# Antibody Fv variants against an Enterobacterales conserved domain protein

Target, a conserved domain protein from Enterobacterales: MKLIYCKFFKKKMPQLESQPFPGKLGKRIFYEISKEAWNFWIVQQTILINEKNIDVSSKENREFLMKKMEDFFFLK

Starting Fv, numbered sequentially along each chain: VH: EVQLVQSGAEVKKPGSSVKVSCKASGYLFTAAVMHWVRQAPGQGLEWIGEIIPLSGFANYNQKFKDRATLTVDKSTSTAYMELSSLRSEDTAVYYCARLYVTFDTRQGLDIWGQGTLVTVSS VL: DIQMTQSPSSVSASVGDRVTITCKASQGIDKQVAWYQQKPGKSPKLLIYAGGTLQSGVPSRFSDSGSGTDFTLTISSLQPEDFATYFCQQVVGNSWTFGGGTKVEIK

The predicted pose of the binder on its target:
């Protein structure tokens, strides 16, 4: 189990098993966001999708969720 | 309304174990981290550890690592702290306290249980 | 582990006084200090989140300052309900250690 410095929790925590999605943001999350922080985002994303009836097949909605994710992890 | 309600006071003999419960209500149990803190009579606050209910991941103060066990039961929204090999210096009020993790997460224990007195005497 | 050395251990003050309480960390912690108030027989109450945001319902006479290793809680004009014990807590390391506490008493 590899430890990384999690920018969300601001301490050393277990790294994700693999990069969660391709691209620069996915790579940043793999190296800077812990497995536990990722799991909290999945909980928050599920709540957001269900409460706002977000259709994830829409490109606009996927971009909205991507921005919310980036803010959740890094906006502080 | 958000509450943490702890189990009642305990009197224990040296060498035994104690398990304190902390039942959460009024918020999504898996959207938070549960911390445990103790306070010996007339003394300051001492951090024991934390547990993430979503996964069961726990992290301990090194002082307690070999004797403390943090667990959760997600189906009842209840956290547990077990302390083994009790000694007289373990006499304290034991608190659970939450760190709520949302889009505006700020670092601080915003809701505390009422405390559970554990007395260790022969 | 990061140790938090809190001083003074107690202070005697009158209503209206400015009270300052300090915490010193054993290493730099980048403003990651939270502050709590505790009255006898009660659970601690969060006053200030790490980074300086006041908890809802906490009066503006409470503030914090500091960086690096030295951090201060200030009560700008002490009120009767402010007589209590105050704790700092660092939220950086694997352990979220507390300072030893400061009891604010009536002079």
């Amino acid at each position: 189990m590899k430890l990384i410095y999690c920018k969300f929790f601001k301490k050393k925590m277990p790294q994700l098993e693999s990069q969660p999605f391709p691209g620069k943001l996915g790579k940043r999350i793999f190296y800077e966001i812990s497995k536990e922080a990722w799991n909290f985002w999945i909980v928050q994303q599920t709540i957001l999708i269900n409460e706002k009836n977000i259709d994830v097949s829409s490109k606009e909605n996927r971009e909205f969720l991507m921005k919310k994710m980036e803010d959740f992890f890094f906006l502080k | 309304e958000v509450q943490l309600v702890q189990s009642g006071a305990e009197v224990k003999k040296p060498g035994s174990s104690v398990k304190v419960s902390c039942k959460a209500s009024g918020y999504l149990f898996t959207a938070a981290v549960m911390h445990w803190v103790r306070q010996a009579p007339g003394q300051g606050l001492e951090w024991i550890g934390e547990i993430i209910p979503l996964s069961g991941f726990a992290n301990y103060n090194q002082k307690f690592k070999d004797r403390a066990t943090l667990t959760v039961d997600k189906s009842t929204s209840t956290a547990y702290m077990e302390l083994s090999s009790l000694r007289s210096e373990d006499t304290a009020v034991y608190y659970c306290a939450r760190l709520y993790v949302t889009f505006d997460t700020r670092q601080g224990l915003d809701i505390w249980g009422q405390g559970t007195l554990v007395t260790v005497s022969s | 582990d990061i140790q938090m050395t809190q001083s003074p251990s107690s202070v005697s003050a009158s209503v209206g006084d400015r009270v300052t309480i300090t915490c010193k960390a054993s290493q730099g912690i980048d403003k990651q200090v939270a502050w709590y108030q505790q009255k006898p027989g009660k659970s601690p109450k969060l006053l200030i989140y790490a980074g300086g945001t006041l908890q809802s319902g906490v009066p503006s006479r409470f503030s914090d300052s500091g960086s690096g290793t030295d951090f201060t809680l200030t009560i700008s004009s002490l009120q009767p309900e402010d007589f209590a014990t105050y704790f700092c807590q660092q939220v950086v390391g694997n352990s979220w250690t507390f300072g030893g506490g400061t009891k604010v008493e009536i002079k």

All structures and binding outcomes below were predicted by computation rather than measured.

## Heavy-chain F57R

Heavy-chain F57R greatly diminished predicted binding. F57, in CDR-H2, had rested against target M13, P14 and E36, a surface that may suit a flat ring better than a flexible cation. The candidate could not be placed reliably, and the starting design remained the parent.

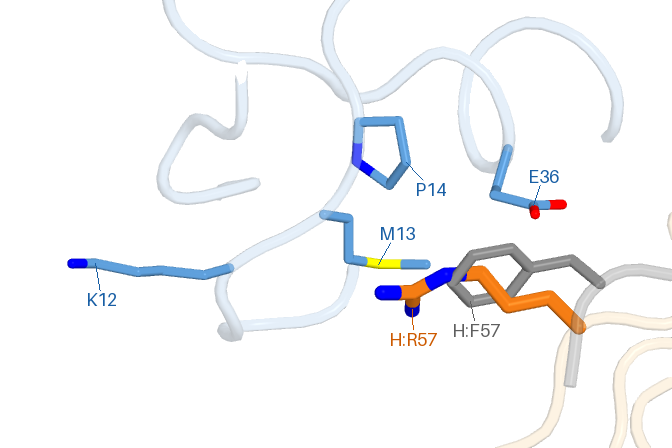
Heavy-chain F57R with target K12, M13, P14 and E36, showing the old side chain in gray, the new in orange and the target in blue. Here and below, any dashes link polar atoms that lie close in one sampled model; a bond that most other predictions lack is treated as absent in the text.

## Heavy-chain F103L

In the heavy-chain F103L candidate, modelled binding was far stronger than in the parent. This CDR-H3 residue kept target W41 and Q44 and exchanged K68 and F72 for L48, suggesting that leucine fitted the helical surface better. The candidate became the parent.

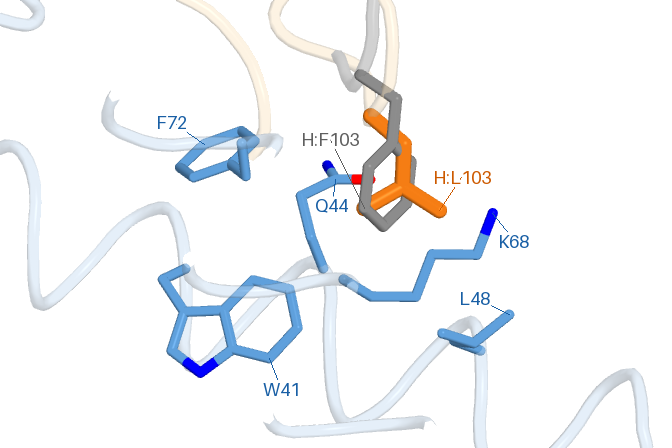
Heavy-chain F103L with target W41, Q44, L48, K68 and F72.

## Heavy-chain E50K/light-chain V92I

For heavy-chain E50K/light-chain V92I, the prediction was a large loss relative to the parent. E50 had formed a salt bridge with target K11, whereas V92 had only grazed target K10. Charge repulsion was a likely cause, but the mutations were not separated and no dependable complex emerged.

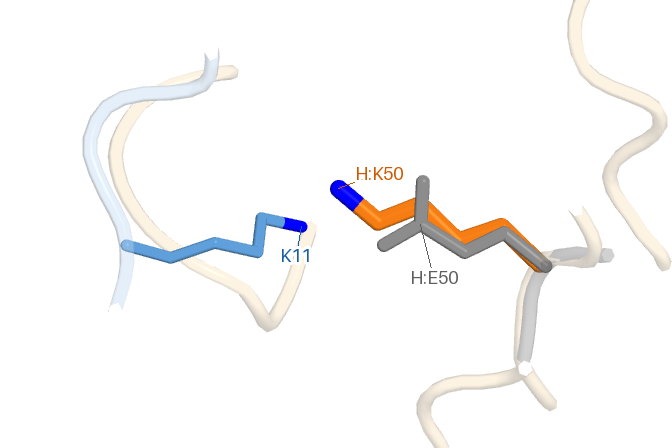
Heavy-chain E50K, overlaid on the parent's pose, with target K11.

## Heavy-chain L54G/L103F

Predicted binding under heavy-chain L54G/L103F was impaired. Glycine gave up the contacts of L54 with target N39 and V43. F103 added target K68 and F72, and heavy-chain I52 reached target F9, so new contacts did not ensure a gain. Undoing the favorable leucine at 103 could alone have explained the loss.

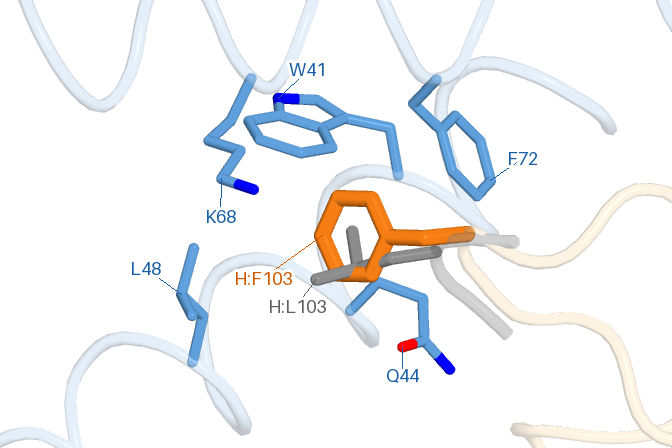
Heavy-chain L103F with target W41, Q44, L48, K68 and F72.

## Heavy-chain Q107K/light-chain G93E

The heavy-chain Q107K/light-chain G93E change seemed to hurt modelled binding. Q107 had brushed target F8, whereas K107 put a positive charge near target K10, probably unfavorably. E93 made only marginal contact with target K10 and K11, and its own effect was unresolved.

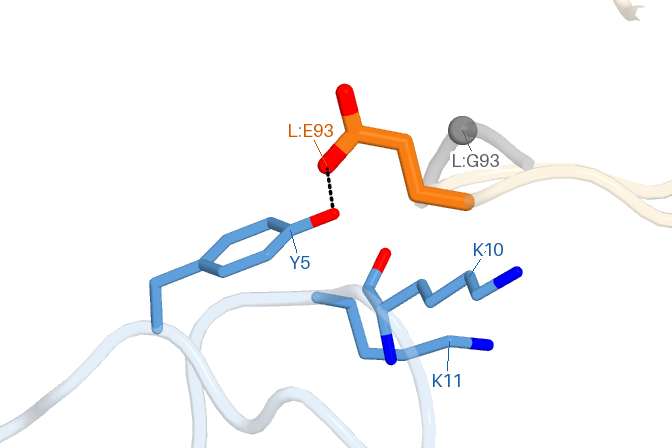
Light-chain G93E with target Y5, K10 and K11.

## Heavy-chain T30I/T105F

Heavy-chain T30I/T105F enhanced predicted binding. T105 had skimmed target F8, F72 and K76, while F105 settled against target F8 and F9. Position 30 stayed at the fringe of target F40 and V43, and heavy-chain L28 gained contact with target I47. Aromatic packing at 105 was a plausible cause, though it was not tested alone. Both mutations were carried forward.

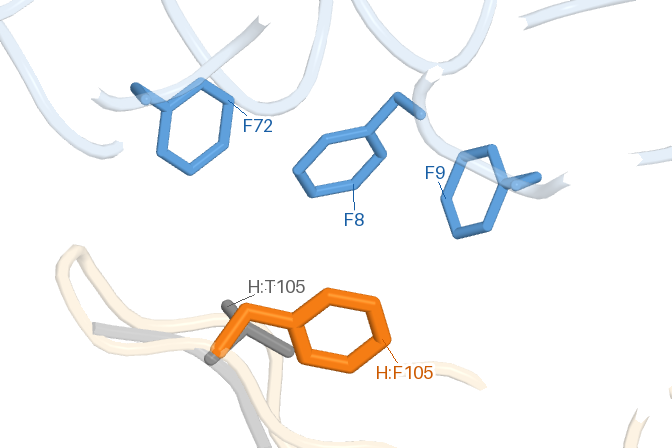
Heavy-chain T105F with target F8, F9 and F72.

## Heavy-chain I52T/F57Y

With heavy-chain I52T/F57Y, computed binding was far weaker than in the parent. T52 kept target F40 but lost E36, while Y57 retained the partners of phenylalanine. Heavy-chain L28 and L103 also lost target I47 and W41, respectively. Either new hydroxyl may have been costly to bury.

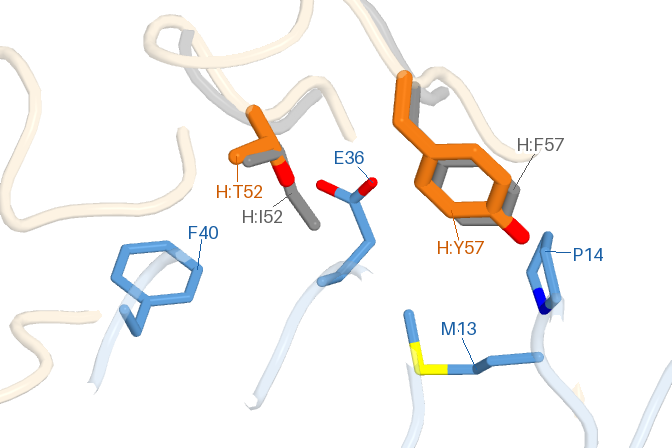
Heavy-chain I52T/F57Y with target M13, P14, E36 and F40.

## Heavy-chain E50W

Evaluation of heavy-chain E50W gave a large predicted loss and no reliable pose. Tryptophan could not replace the salt bridge to target K11 and may have crowded the site. Together with the E50K candidate, this suggested a need for negative charge here.

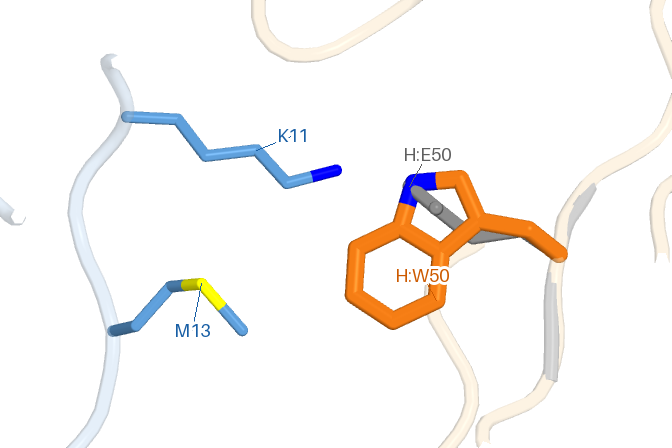
Heavy-chain E50W, overlaid on the parent's pose, with target K11 and M13.

## Heavy-chain F57I

Modelled binding under heavy-chain F57I was severely impaired. Isoleucine lost target M13 and P14 and scarcely reached E36, although heavy-chain L54 gained target V43. Hydrophobicity alone apparently could not replace the ring's shape and reach.

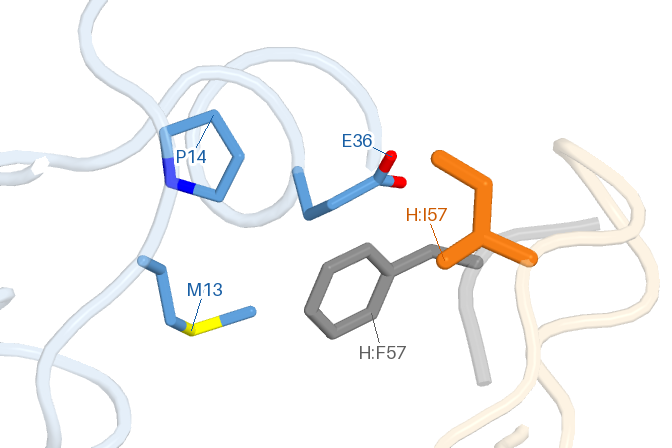
Heavy-chain F57I with target M13, P14 and E36.

## Heavy-chain A32F

The heavy-chain A32F mutation appeared to hurt predicted binding badly. A32, in CDR-H1, had lightly touched target F40. There may have been no room for a ring, but the candidate's placement was too uncertain to show this.

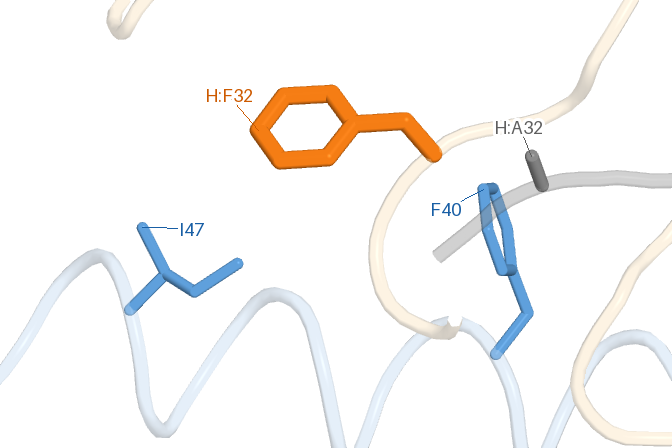
Heavy-chain A32F with target F40 and I47.

## Heavy-chain A31M/L54H

Heavy-chain A31M/L54H roughly preserved predicted binding. A31 had grazed target F40, V43 and Q44, whereas M31 lay against I47, and heavy-chain I30 gained target V43. Conversely, H54 loosened the contact with target N39, and heavy-chain L28 and L103 lost target I47 and W41. These shifts may have cancelled, and the parent was retained.

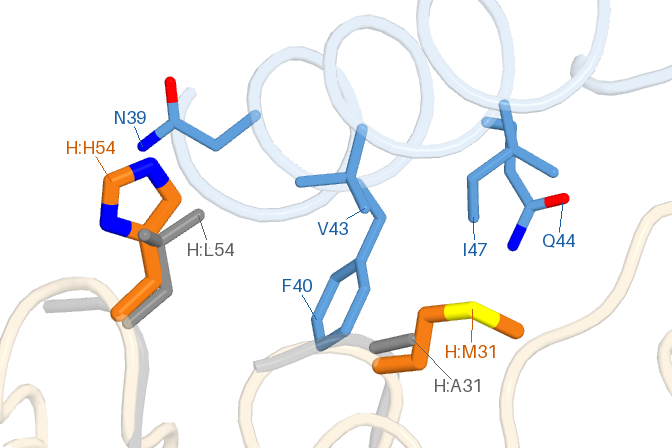
Heavy-chain A31M/L54H with target N39, F40, V43, Q44 and I47.

## Heavy-chain A31F/F57A

In the heavy-chain A31F/F57A candidate, expected binding was far weaker than in the parent, and the binding mode was unresolved. Alanine removed the ring that had covered target M13, P14 and E36. The loss fitted the other results at 57, although added bulk at 31 may have contributed.

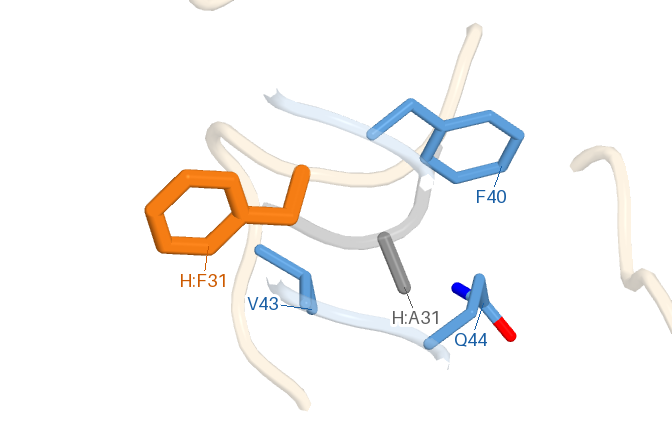
Heavy-chain A31F with target F40, V43 and Q44.

## Heavy-chain V101P

For heavy-chain V101P, the computed result was a large loss. Proline kept target F40 but lost F8, F72 and the backbone hydrogen bond to Q44. Heavy-chain L103 and F105 lost target Q44 and F9, despite some new packing by CDR-H2. Proline lacks an amide hydrogen and restricts the backbone, so it probably distorted CDR-H3.

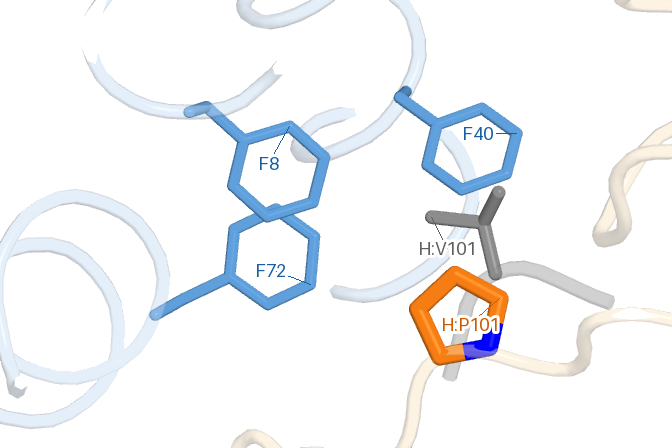
Heavy-chain V101P with target F8, F40 and F72.

## Heavy-chain S55A/F57Y

Predicted binding under heavy-chain S55A/F57Y was impaired. Alanine removed the hydrogen bond from S55 to target E36, while Y57 still covered target M13, P14 and E36. The missing bond offered one explanation, but a penalty from tyrosine could not be excluded.

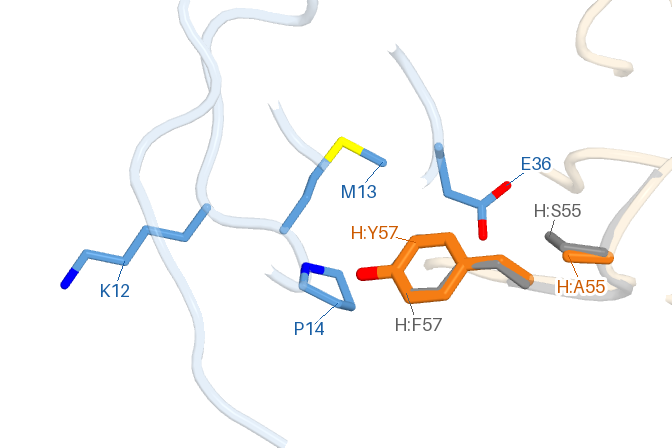
Heavy-chain S55A/F57Y with target K12, M13, P14 and E36.

## Heavy-chain R106H/light-chain T53K

The heavy-chain R106H/light-chain T53K change seemed to help modelled binding. Neither original residue had held a persistent target contact; H106 only brushed target K76, and K53 stayed unengaged. Elsewhere, light-chain G93 gained a backbone-to-backbone hydrogen bond with target K10, and light-chain N94 packed against target K11 and hydrogen-bonded to the K12 backbone. Contacts at the mutated sites did not explain the gain, which may have been indirect. The candidate became the parent.

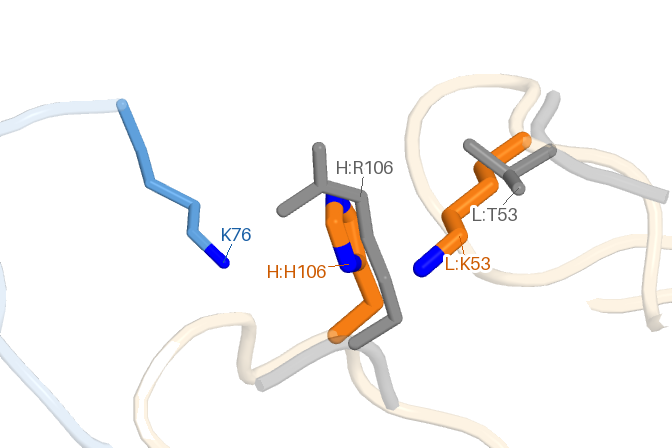
Heavy-chain R106H/light-chain T53K with target K76.

## Heavy-chain I30V/L103T

With heavy-chain I30V/L103T, predicted binding was weaker than in the parent. V30 engaged target V43 more closely, but T103 kept only target Q44, losing W41 and L48. Light-chain G93 also lost its bond to target K10. Threonine was probably too short and polar, although its effect was not isolated.

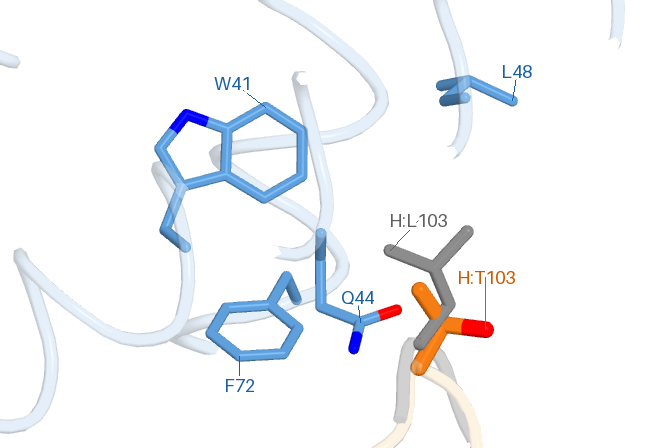
Heavy-chain L103T with target W41, Q44, L48 and F72.

## Heavy-chain I52T/light-chain G93R

Evaluation of heavy-chain I52T/light-chain G93R gave a predicted loss. T52 again lost target E36, and heavy-chain F57 lost target M13. R93 gave up the backbone bond to target K10 and merely grazed K11. Reduced CDR-H2 packing, a cation beside the target's lysines, or both could have been responsible.

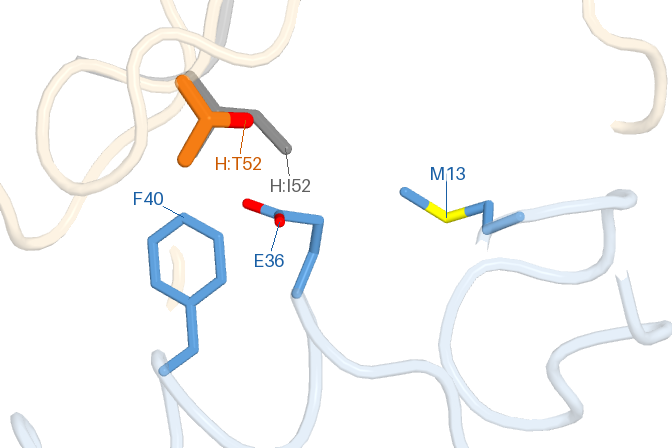
Heavy-chain I52T with target M13, E36 and F40.

## Heavy-chain T30I/F103L/T105F/R106H with light-chain T53K

The best design combined these mutations. It had a confidently modelled interface and was predicted to bind far better than the starting Fv.

Final sequence: VH: EVQLVQSGAEVKKPGSSVKVSCKASGYLFIAAVMHWVRQAPGQGLEWIGEIIPLSGFANYNQKFKDRATLTVDKSTSTAYMELSSLRSEDTAVYYCARLYVTLDFHQGLDIWGQGTLVTVSS VL: DIQMTQSPSSVSASVGDRVTITCKASQGIDKQVAWYQQKPGKSPKLLIYAGGKLQSGVPSRFSDSGSGTDFTLTISSLQPEDFATYFCQQVVGNSWTFGGGTKVEIK

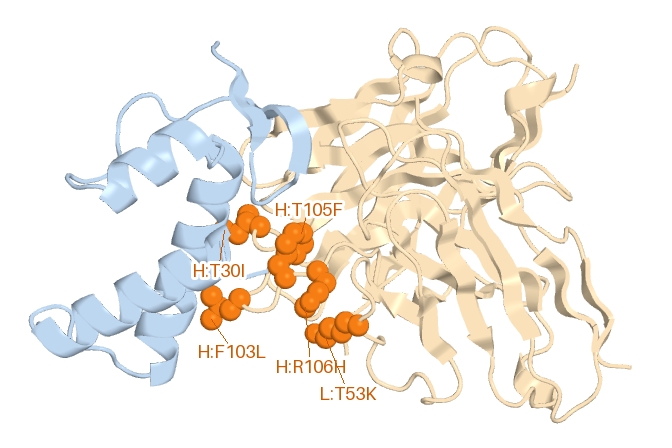
The final complex, with the target in pale blue, the binder in pale orange and side chains that differ from the start as orange spheres.

## What the predictions favored

Against the target's helical surface around F40, W41, Q44 and L48, the predictions favored aliphatic heavy-chain residues: valine at 101, with its backbone hydrogen bond, and leucine rather than phenylalanine at 103. Heavy-chain L28, V33, I52 and L54 extended the packing along this helix. Phenylalanine was preferred at heavy-chain 57, over target M13 and P14, and accompanied a gain at heavy-chain 105, against the target's F8–F9 loop.

The favored polar contacts were an acid at heavy-chain 50 for target K11, a small hydroxyl at heavy-chain 55 for target E36, and hydrogen bonds from light-chain G93 and N94 to the backbone of the target's K10–K12 strand.

Single mutations argued against heavy-chain proline at 101, bulky rings at 32 or 50, and arginine or isoleucine at 57. Paired mutations suggested, less firmly, avoiding threonine at heavy-chain 52 or 103, charged replacements for light-chain G93, and positive charge near target K10 and K11.